The target is a UspA domain-containing protein from Desulfarculaceae, a member of the universal stress protein family, and the sequence here may cover just one domain. Its binding site combines a long loop with a helical surface where hydrophobic side chains lie among arginines.

Target sequence: MIAYKNILYCTDFSEDAEIALHHAVDLARRHGAKLHILHCPHSTMRYMPTETDEGAEPGDVTYASPELLAKITEDLKARYAAKVEGIDVVWVVLAGTPFVEILRYVRENDVDLVVMGMEGASVREDTHYGSTVEQVAKRCPCHVMAIRNPERTYTL

The starting design, a helical minibinder of 72 residues: MKLEEAFDLLEELTKDNKDLKKVFNKVKSFYRLYAKNPEKYAPGYEHFRKTLKFLVVEVAGLTDEEFEEIIN

Predicted structure:
Amino acid sequence: MIAYKNILYCTDFSEDAEIALHHAVDLARRHGAKLHILHCPHSTMRYMPTETDEGAEPGDVTYASPELLAKITEDLKARYAAKVEGIDVVWVVLAGTPFVEILRYVRENDVDLVVMGMEGASVREDTHYGSTVEQVAKRCPCHVMAIRNPERTYTL
Amino acid sequence: MKLEEAFDLLEELTKDNKDLKKVFNKVKSFYRLYAKNPEKYAPGYEHFRKTLKFLVVEVAGLTDEEFEEIIN
């Protein structure tokens, strides 16, 4: 009998991610698993400067700080708390490249199932899946469940 | 191996993967800033270290011990 203990749900708040939440919640309840809810804030946040940031003034870019990550974590909790009542939840906000942070989190936290959307907020036109799910599926040491909207029509 | 040698290896290993190439380029770019002014860029070092470790261990297939040798 399969018995998931640590399920990781990754969200970028996309349509596929919101559908994927229902699957993650259902599985966490059926298995009595801990549900890790992970979000990586995107694009407007710097987790380390690069050469294009050299000479930038404070306030020109937003850097990840413990205070900013804590605020984003409270927003994440507010978004999902009602949907996960009765589940042992770990709320995770990580600054960094999503697929890198997901894979590191999986390795460090004994995650045995990753649940995520097939297409994210930034889907390439020439594929039916996002770069995050592609890299995670390629490299993840545990099971990955990629969820898509079954009514979405694809051009081949 | 030394850090410069690791960067040469990672450049070769990531050149054909757009997503990994982006990650490697960010790591390399940060290090150039850090090397010029370690005190100014010290707050970013932990992220740099963790991301480089991902590339060295998970992508290049080196051991944790080999990673520690590269960064030290």

Every structure and binding outcome here is computed, and nothing has been measured. Each mutant carries one replacement and is compared with the reference, the best design so far, which at first is the starting design.

The first mutant is H47G, in the binder's third helix. His47 rests against target Tyr47, Met48 and Ala95 and hydrogen bonds to the Ala95 backbone. With H47G, the predicted association is disfavored relative to the reference. Glycine only grazes target Tyr47 and Met48. Losing the side chain probably leaves a gap, and glycine may also loosen the helix.

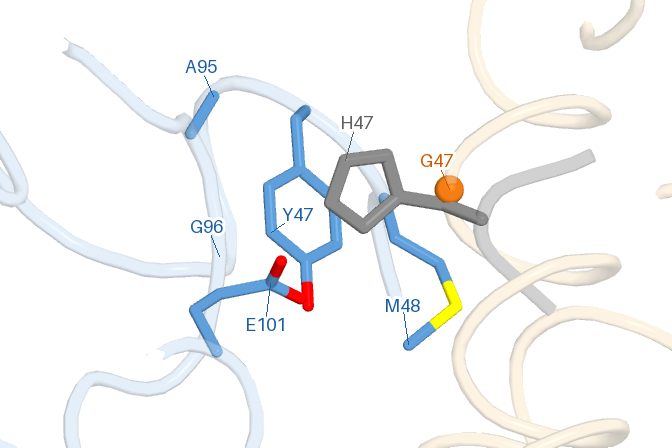
H47G near target Tyr47, Met48 and Ala95, with the old side chain in gray, the new residue in orange and the target's residues in blue. Only one of the repeated predictions is pictured each time, with dashes for its possible hydrogen bonds; the discussion ignores those that don't recur across predictions.

K50E reverses a charge one turn along the same helix, where Lys50 lies against the similarly positive target Arg104. As I read the prediction, K50E is a gain for binding. Glu50 still leans on that arginine and now forms salt bridges with target Arg46 and Arg104. Some contacts change elsewhere, but turning repulsion into attraction is the likeliest explanation. This mutant becomes the reference.

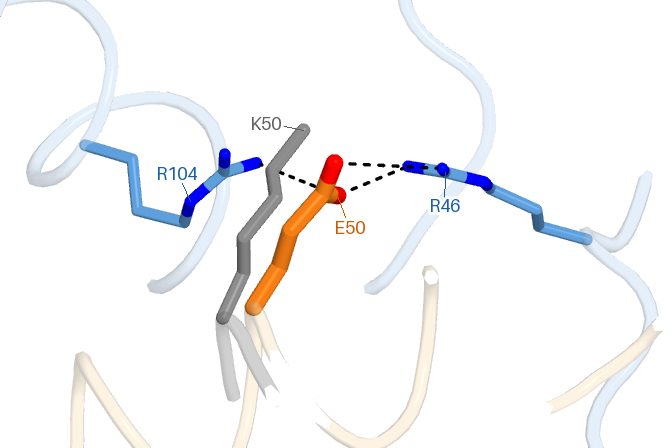
K50E with target Arg46 and Arg104.

In the second helix, K26F replaces a lysine that touches target Met48 and Thr50. Adding K26F is expected to make binding much weaker. The ring settles against target Tyr47 and Met48, the binder shifts, and binder Ser29 loses its hold on target Thr50 and Glu51. A rigid, bulky ring seems to fit here only at its neighbor's expense.

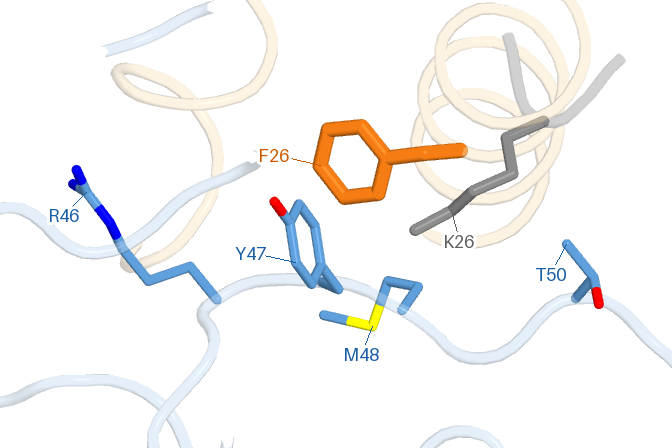
K26F beside target Tyr47, Met48 and Thr50.

F54L changes a third-helix phenylalanine that nestles among target Phe99, Val100, Leu103 and Arg104. For the binder carrying F54L, the modelled association is less favorable than the reference's. Leucine keeps target Val100 and Leu103 but no longer reaches the others, which suggests that this patch needs size and shape as well as a hydrophobic side chain.

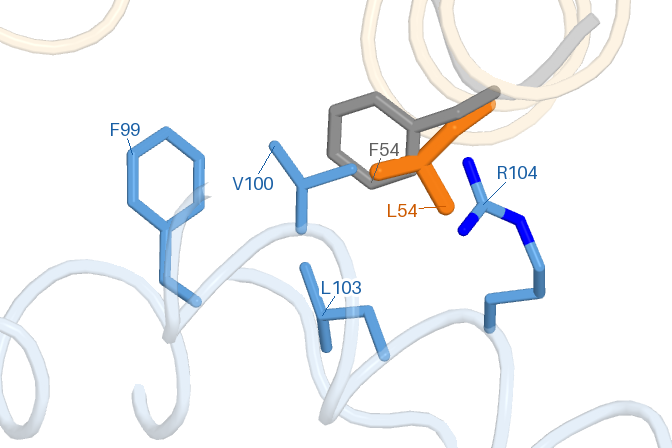
F54L among target Phe99, Val100, Leu103 and Arg104.

L20Q puts a polar amide in the second helix, where Leu20 sits against target Phe99 and Arg139. To my eye, L20Q is a predicted loss for binding. Glutamine gives up both partners and merely brushes target Gln135, while binder Val23 comes off target Val100. An amide is probably a poor cover for the target's nonpolar ring.

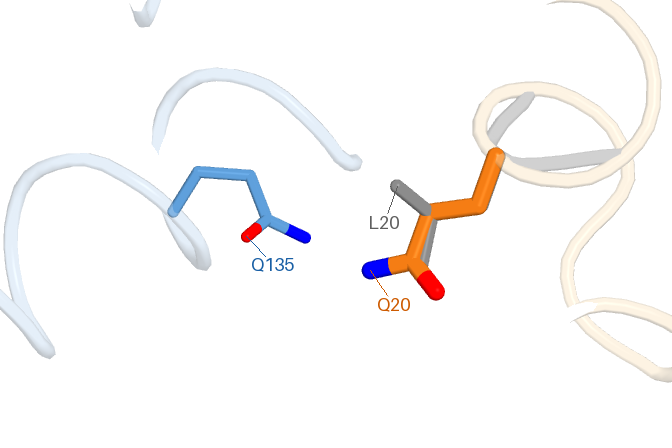
L20Q near target Gln135, with the old binder laid onto the new pose.

D64L, in the fourth helix, replaces an aspartate that forms a salt bridge with target Arg107. By the computation, D64L should make binding far weaker. Leucine finds no lasting partner, and distant contacts go too, including the hydrogen bond from binder Asn17 to target Gln135. Removing a negative charge beside an arginine-rich surface plausibly contributes, although binder Glu58 takes up a bridge to the same arginine.

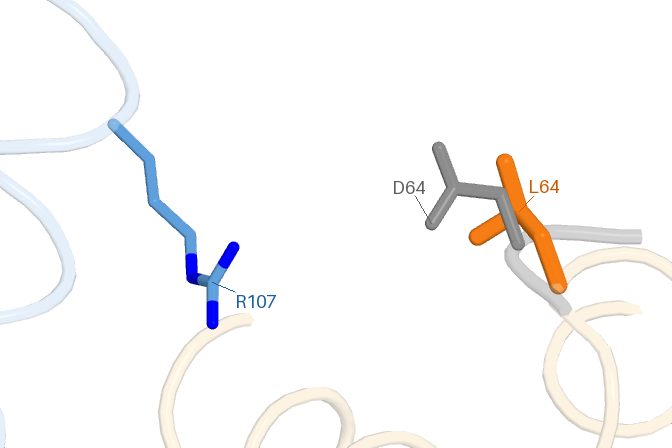
D64L with target Arg107.

F54R brings a charge to the position where Phe54 meets target Phe99, Val100, Leu103 and Arg104. With F54R, the computed association is strongly disfavored relative to the reference. No reliable bound arrangement emerges, so there are no new contacts to inspect. Presumably arginine is unwelcome on a hydrophobic patch already bordered by positive charges.

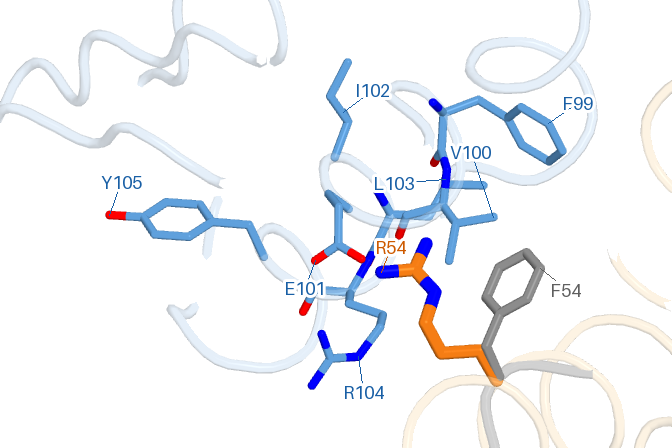
F54R laid onto the earlier design's pose, near target Phe99, Val100, Leu103 and Arg104.

S29R enlarges a small second-helix residue. Ser29 touches target Thr50 and hydrogen bonds to both the backbone and side chain of target Glu51. I see S29R as a large loss for predicted binding. Despite the opposite charges, arginine hardly engages that glutamate, and binder Lys26, Arg32 and Leu33 each lose some packing against the loop. The space probably suits a short side chain.

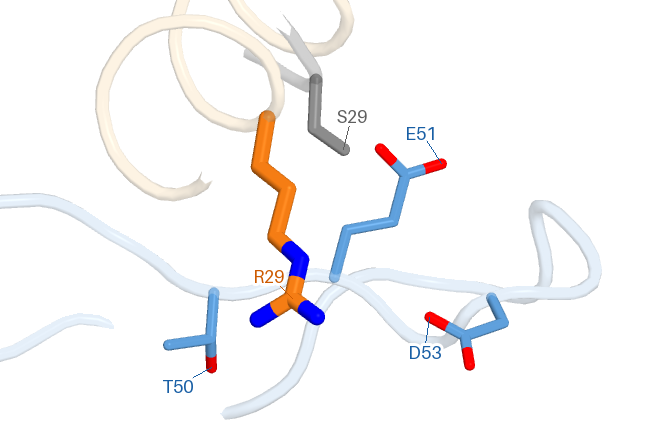
S29R beside target Thr50, Glu51 and Asp53.

H47M replaces the binder's His47, which in the current reference lies against target Arg46 and Met48. Adding H47M is predicted to weaken binding greatly. Methionine does pack against target Tyr47, Met48 and Ala95, but binder Tyr41 and Pro43 lose contacts with the target loop. Together with the glycine result, this hints that histidine's shape or polarity matters, though the contacts don't explain so large a drop.

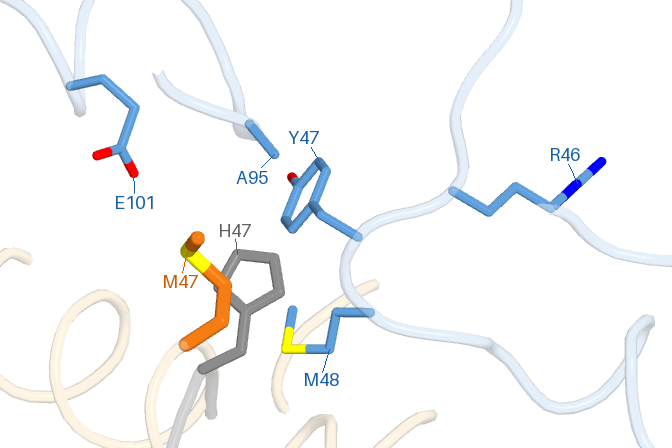
H47M with target Arg46, Tyr47, Met48 and Ala95.

K53Y exchanges a third-helix lysine that sits near the like charge of target Arg107. For the binder carrying K53Y, the predicted association is on par with the reference. Tyrosine lies against that arginine and hydrogen bonds to it, but binder Asp64 loses its salt bridge and binder Phe54 slips off target Arg104. The changes may simply cancel, and Lys53 stays.

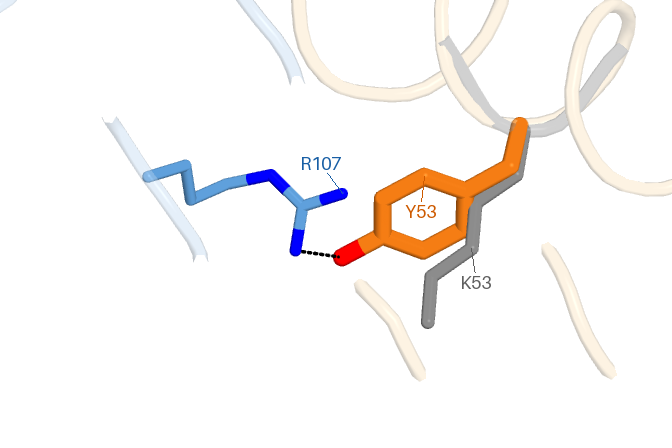
K53Y with target Arg107.

N17D adds a negative charge in the loop before the second helix, where Asn17 hydrogen bonds to target Gln135. The way I see it, N17D is a computed gain for binding. Aspartate keeps the hydrogen bond and adds salt bridges to target Lys138 and Arg139, the likely source of the benefit. The binder also shifts, with its Lys26 and Ser29 leaving target Thr50. The new reference carries K50E and N17D.

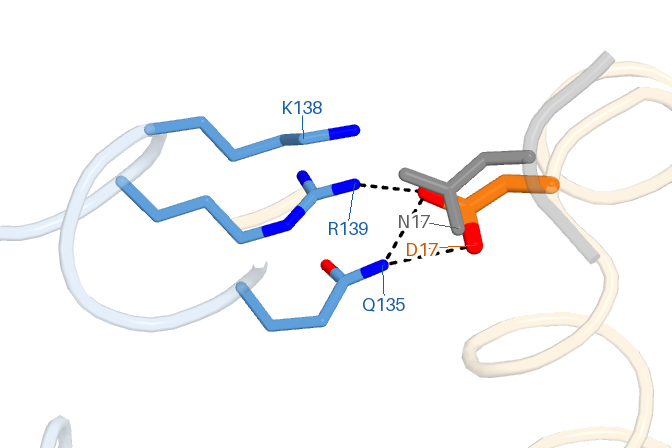
N17D with target Gln135, Lys138 and Arg139.

L20M swaps in another hydrophobic side chain where Leu20 contacts target Phe99 and Arg139. In the model, L20M should leave binding about the same. Methionine keeps both partners even as the binder shifts. Set beside the glutamine result, this suggests that nonpolar character matters more here than exact shape. The reference keeps leucine.

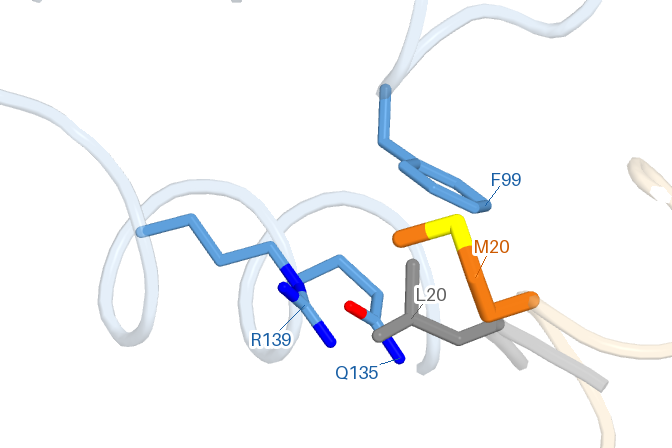
L20M near target Phe99, Gln135 and Arg139.

K26Q replaces a lysine that, in this reference, only skims target Tyr47. With K26Q, the modelled association is level with the reference. Glutamine makes similarly faint contact, with target Thr97. The position seems to accept a flexible polar side chain more readily than the earlier ring, though the two were tried on different references. Lys26 stays.

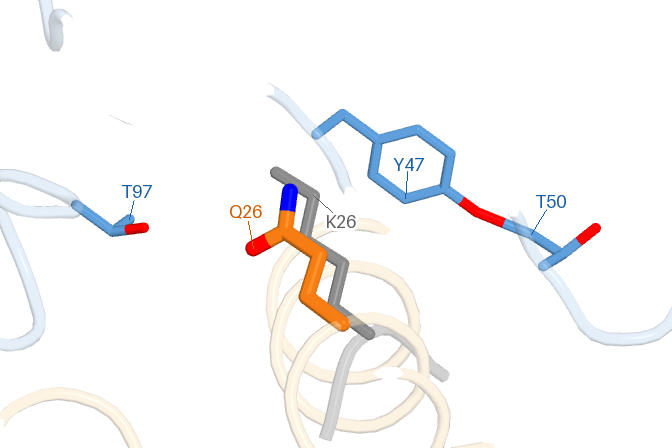
K26Q near target Tyr47, Thr50 and Thr97.

D17M changes the loop aspartate that hydrogen bonds to target Gln135 and pairs with target Lys138 and Arg139. I read D17M as a heavy loss for predicted binding. Methionine manages only a glancing touch on target Arg139, and the binder moves. Aspartate, asparagine and methionine thus fall in the order one would expect if both charge and hydrogen bonding count here.

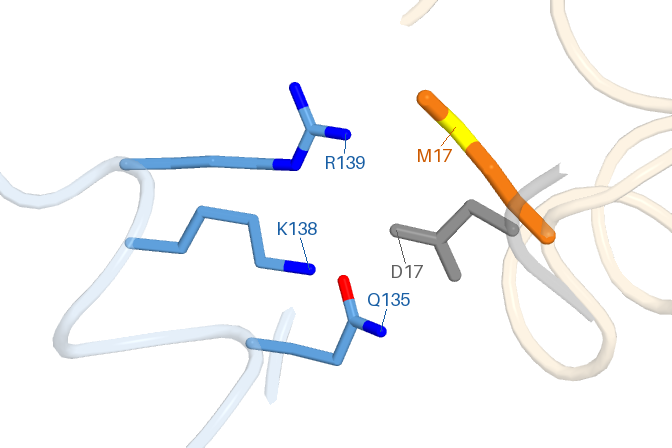
D17M with target Gln135, Lys138 and Arg139.

F54Y adds a hydroxyl to Phe54, which now rests on target Val100, Leu103 and Arg104. Adding F54Y is expected to make binding weaker. Tyrosine keeps the same partners, but the binder shifts and its Val23 leaves target Thr97. The contacts give no clear cause, though a polar hydroxyl may be awkward to accommodate in this hydrophobic patch.

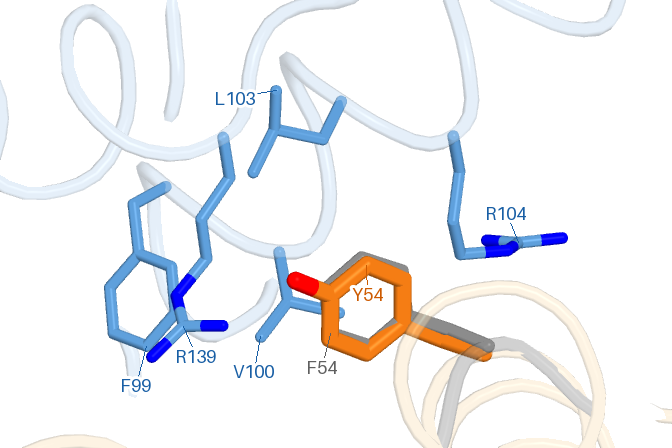
F54Y among target Phe99, Val100, Leu103, Arg104 and Arg139.

F30L replaces a second-helix phenylalanine that currently leans on target Tyr47. For the binder carrying F30L, the computed association is far less favorable than the reference's. Leucine contacts target Val61 instead, and in the shifted complex binder Tyr41 loses that valine while binder Phe54 loses target Arg104. The broad ring may help seat the binder against the loop.

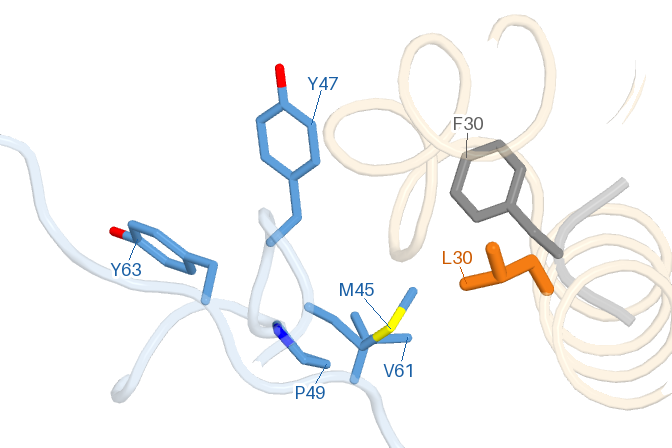
F30L near target Tyr47, Pro49 and Val61.

L33A shortens Leu33, also in the second helix, which has no consistent target contact in this reference. As I see the prediction, L33A is a non-event for binding. Alanine has no steady partner either, so there was probably little to lose in this arrangement. Leucine is retained.

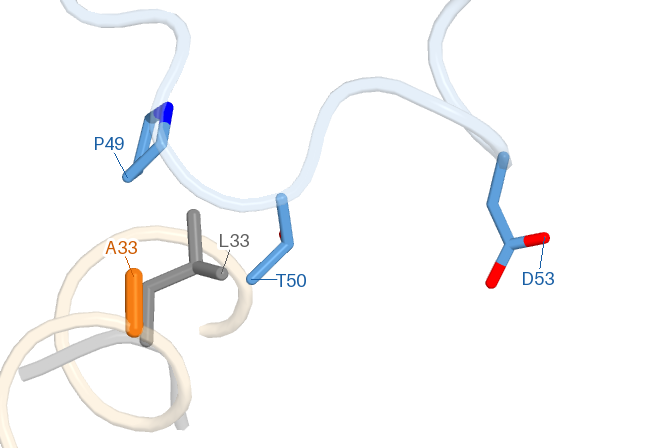
L33A near target Pro49, Thr50 and Asp53.

E58M removes a charge from the third helix, where Glu58 lies along target Arg107 and forms a salt bridge with it. Adding E58M is predicted to make binding much tighter. Methionine stays against the arginine and also reaches target Leu103 and Pro141. The binder shifts, returning its Lys26 and Ser29 to target Thr50. Covering more nonpolar surface probably outweighs the lost bridge, especially as binder Asp64 pairs with that arginine in this mutant. E58M is carried forward.

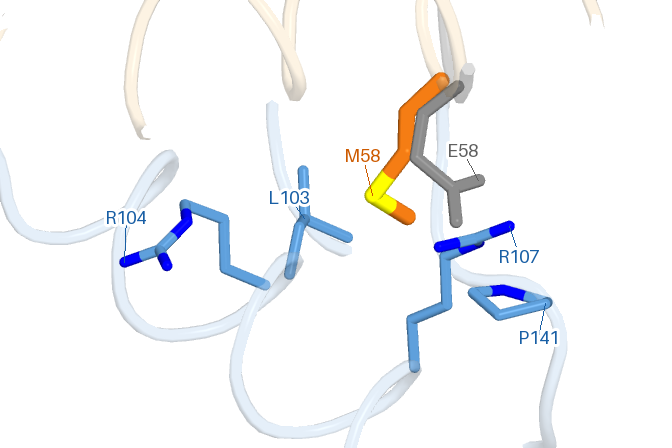
E58M with target Leu103, Arg104, Arg107 and Pro141.

The best design overall combines N17D, K50E and E58M. It is predicted to bind far better than the starting design, and its interface is modelled with confidence.

Final sequence: MKLEEAFDLLEELTKDDKDLKKVFNKVKSFYRLYAKNPEKYAPGYEHFRETLKFLVVMVAGLTDEEFEEIIN

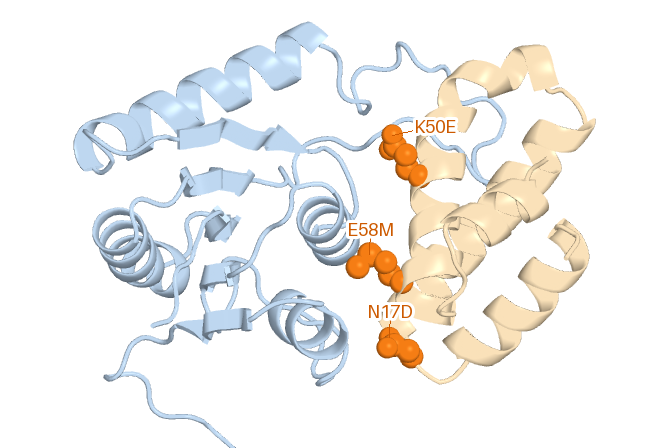
The final complex, with the target in pale blue, the binder in pale orange and the side chains changed by N17D, K50E and E58M as orange spheres.

Against this target, the predictions favor a hydrophobic center with acidic edges. Binder positions 20, 23, 54 and 58 cover target Phe99, Val100, Leu103 and Pro141. Position 54 prefers phenylalanine to leucine, tyrosine and especially arginine. Position 20 takes leucine or methionine, and position 58 does far better with methionine than with glutamate.

Around that center, the predictions favor negative charges facing the target's basic residues: binder Asp17 toward target Lys138 and Arg139, binder Glu50 toward target Arg46 and Arg104, and binder Asp64 toward target Arg107. Along the target's long loop, they favor a small hydrogen-bonding serine at binder position 29, phenylalanine at 30 and histidine at 47. Binder positions 26, 33 and 53 have some latitude, accepting glutamine, alanine and tyrosine respectively in the settings tried.

What the predictions discourage is added polarity at binder positions 20 and 54, hydrophobic replacements for the acids at 17 and 64, a positive charge at 50, and extra bulk at 26 or 29, where a larger side chain appears to cost its neighbors their contacts.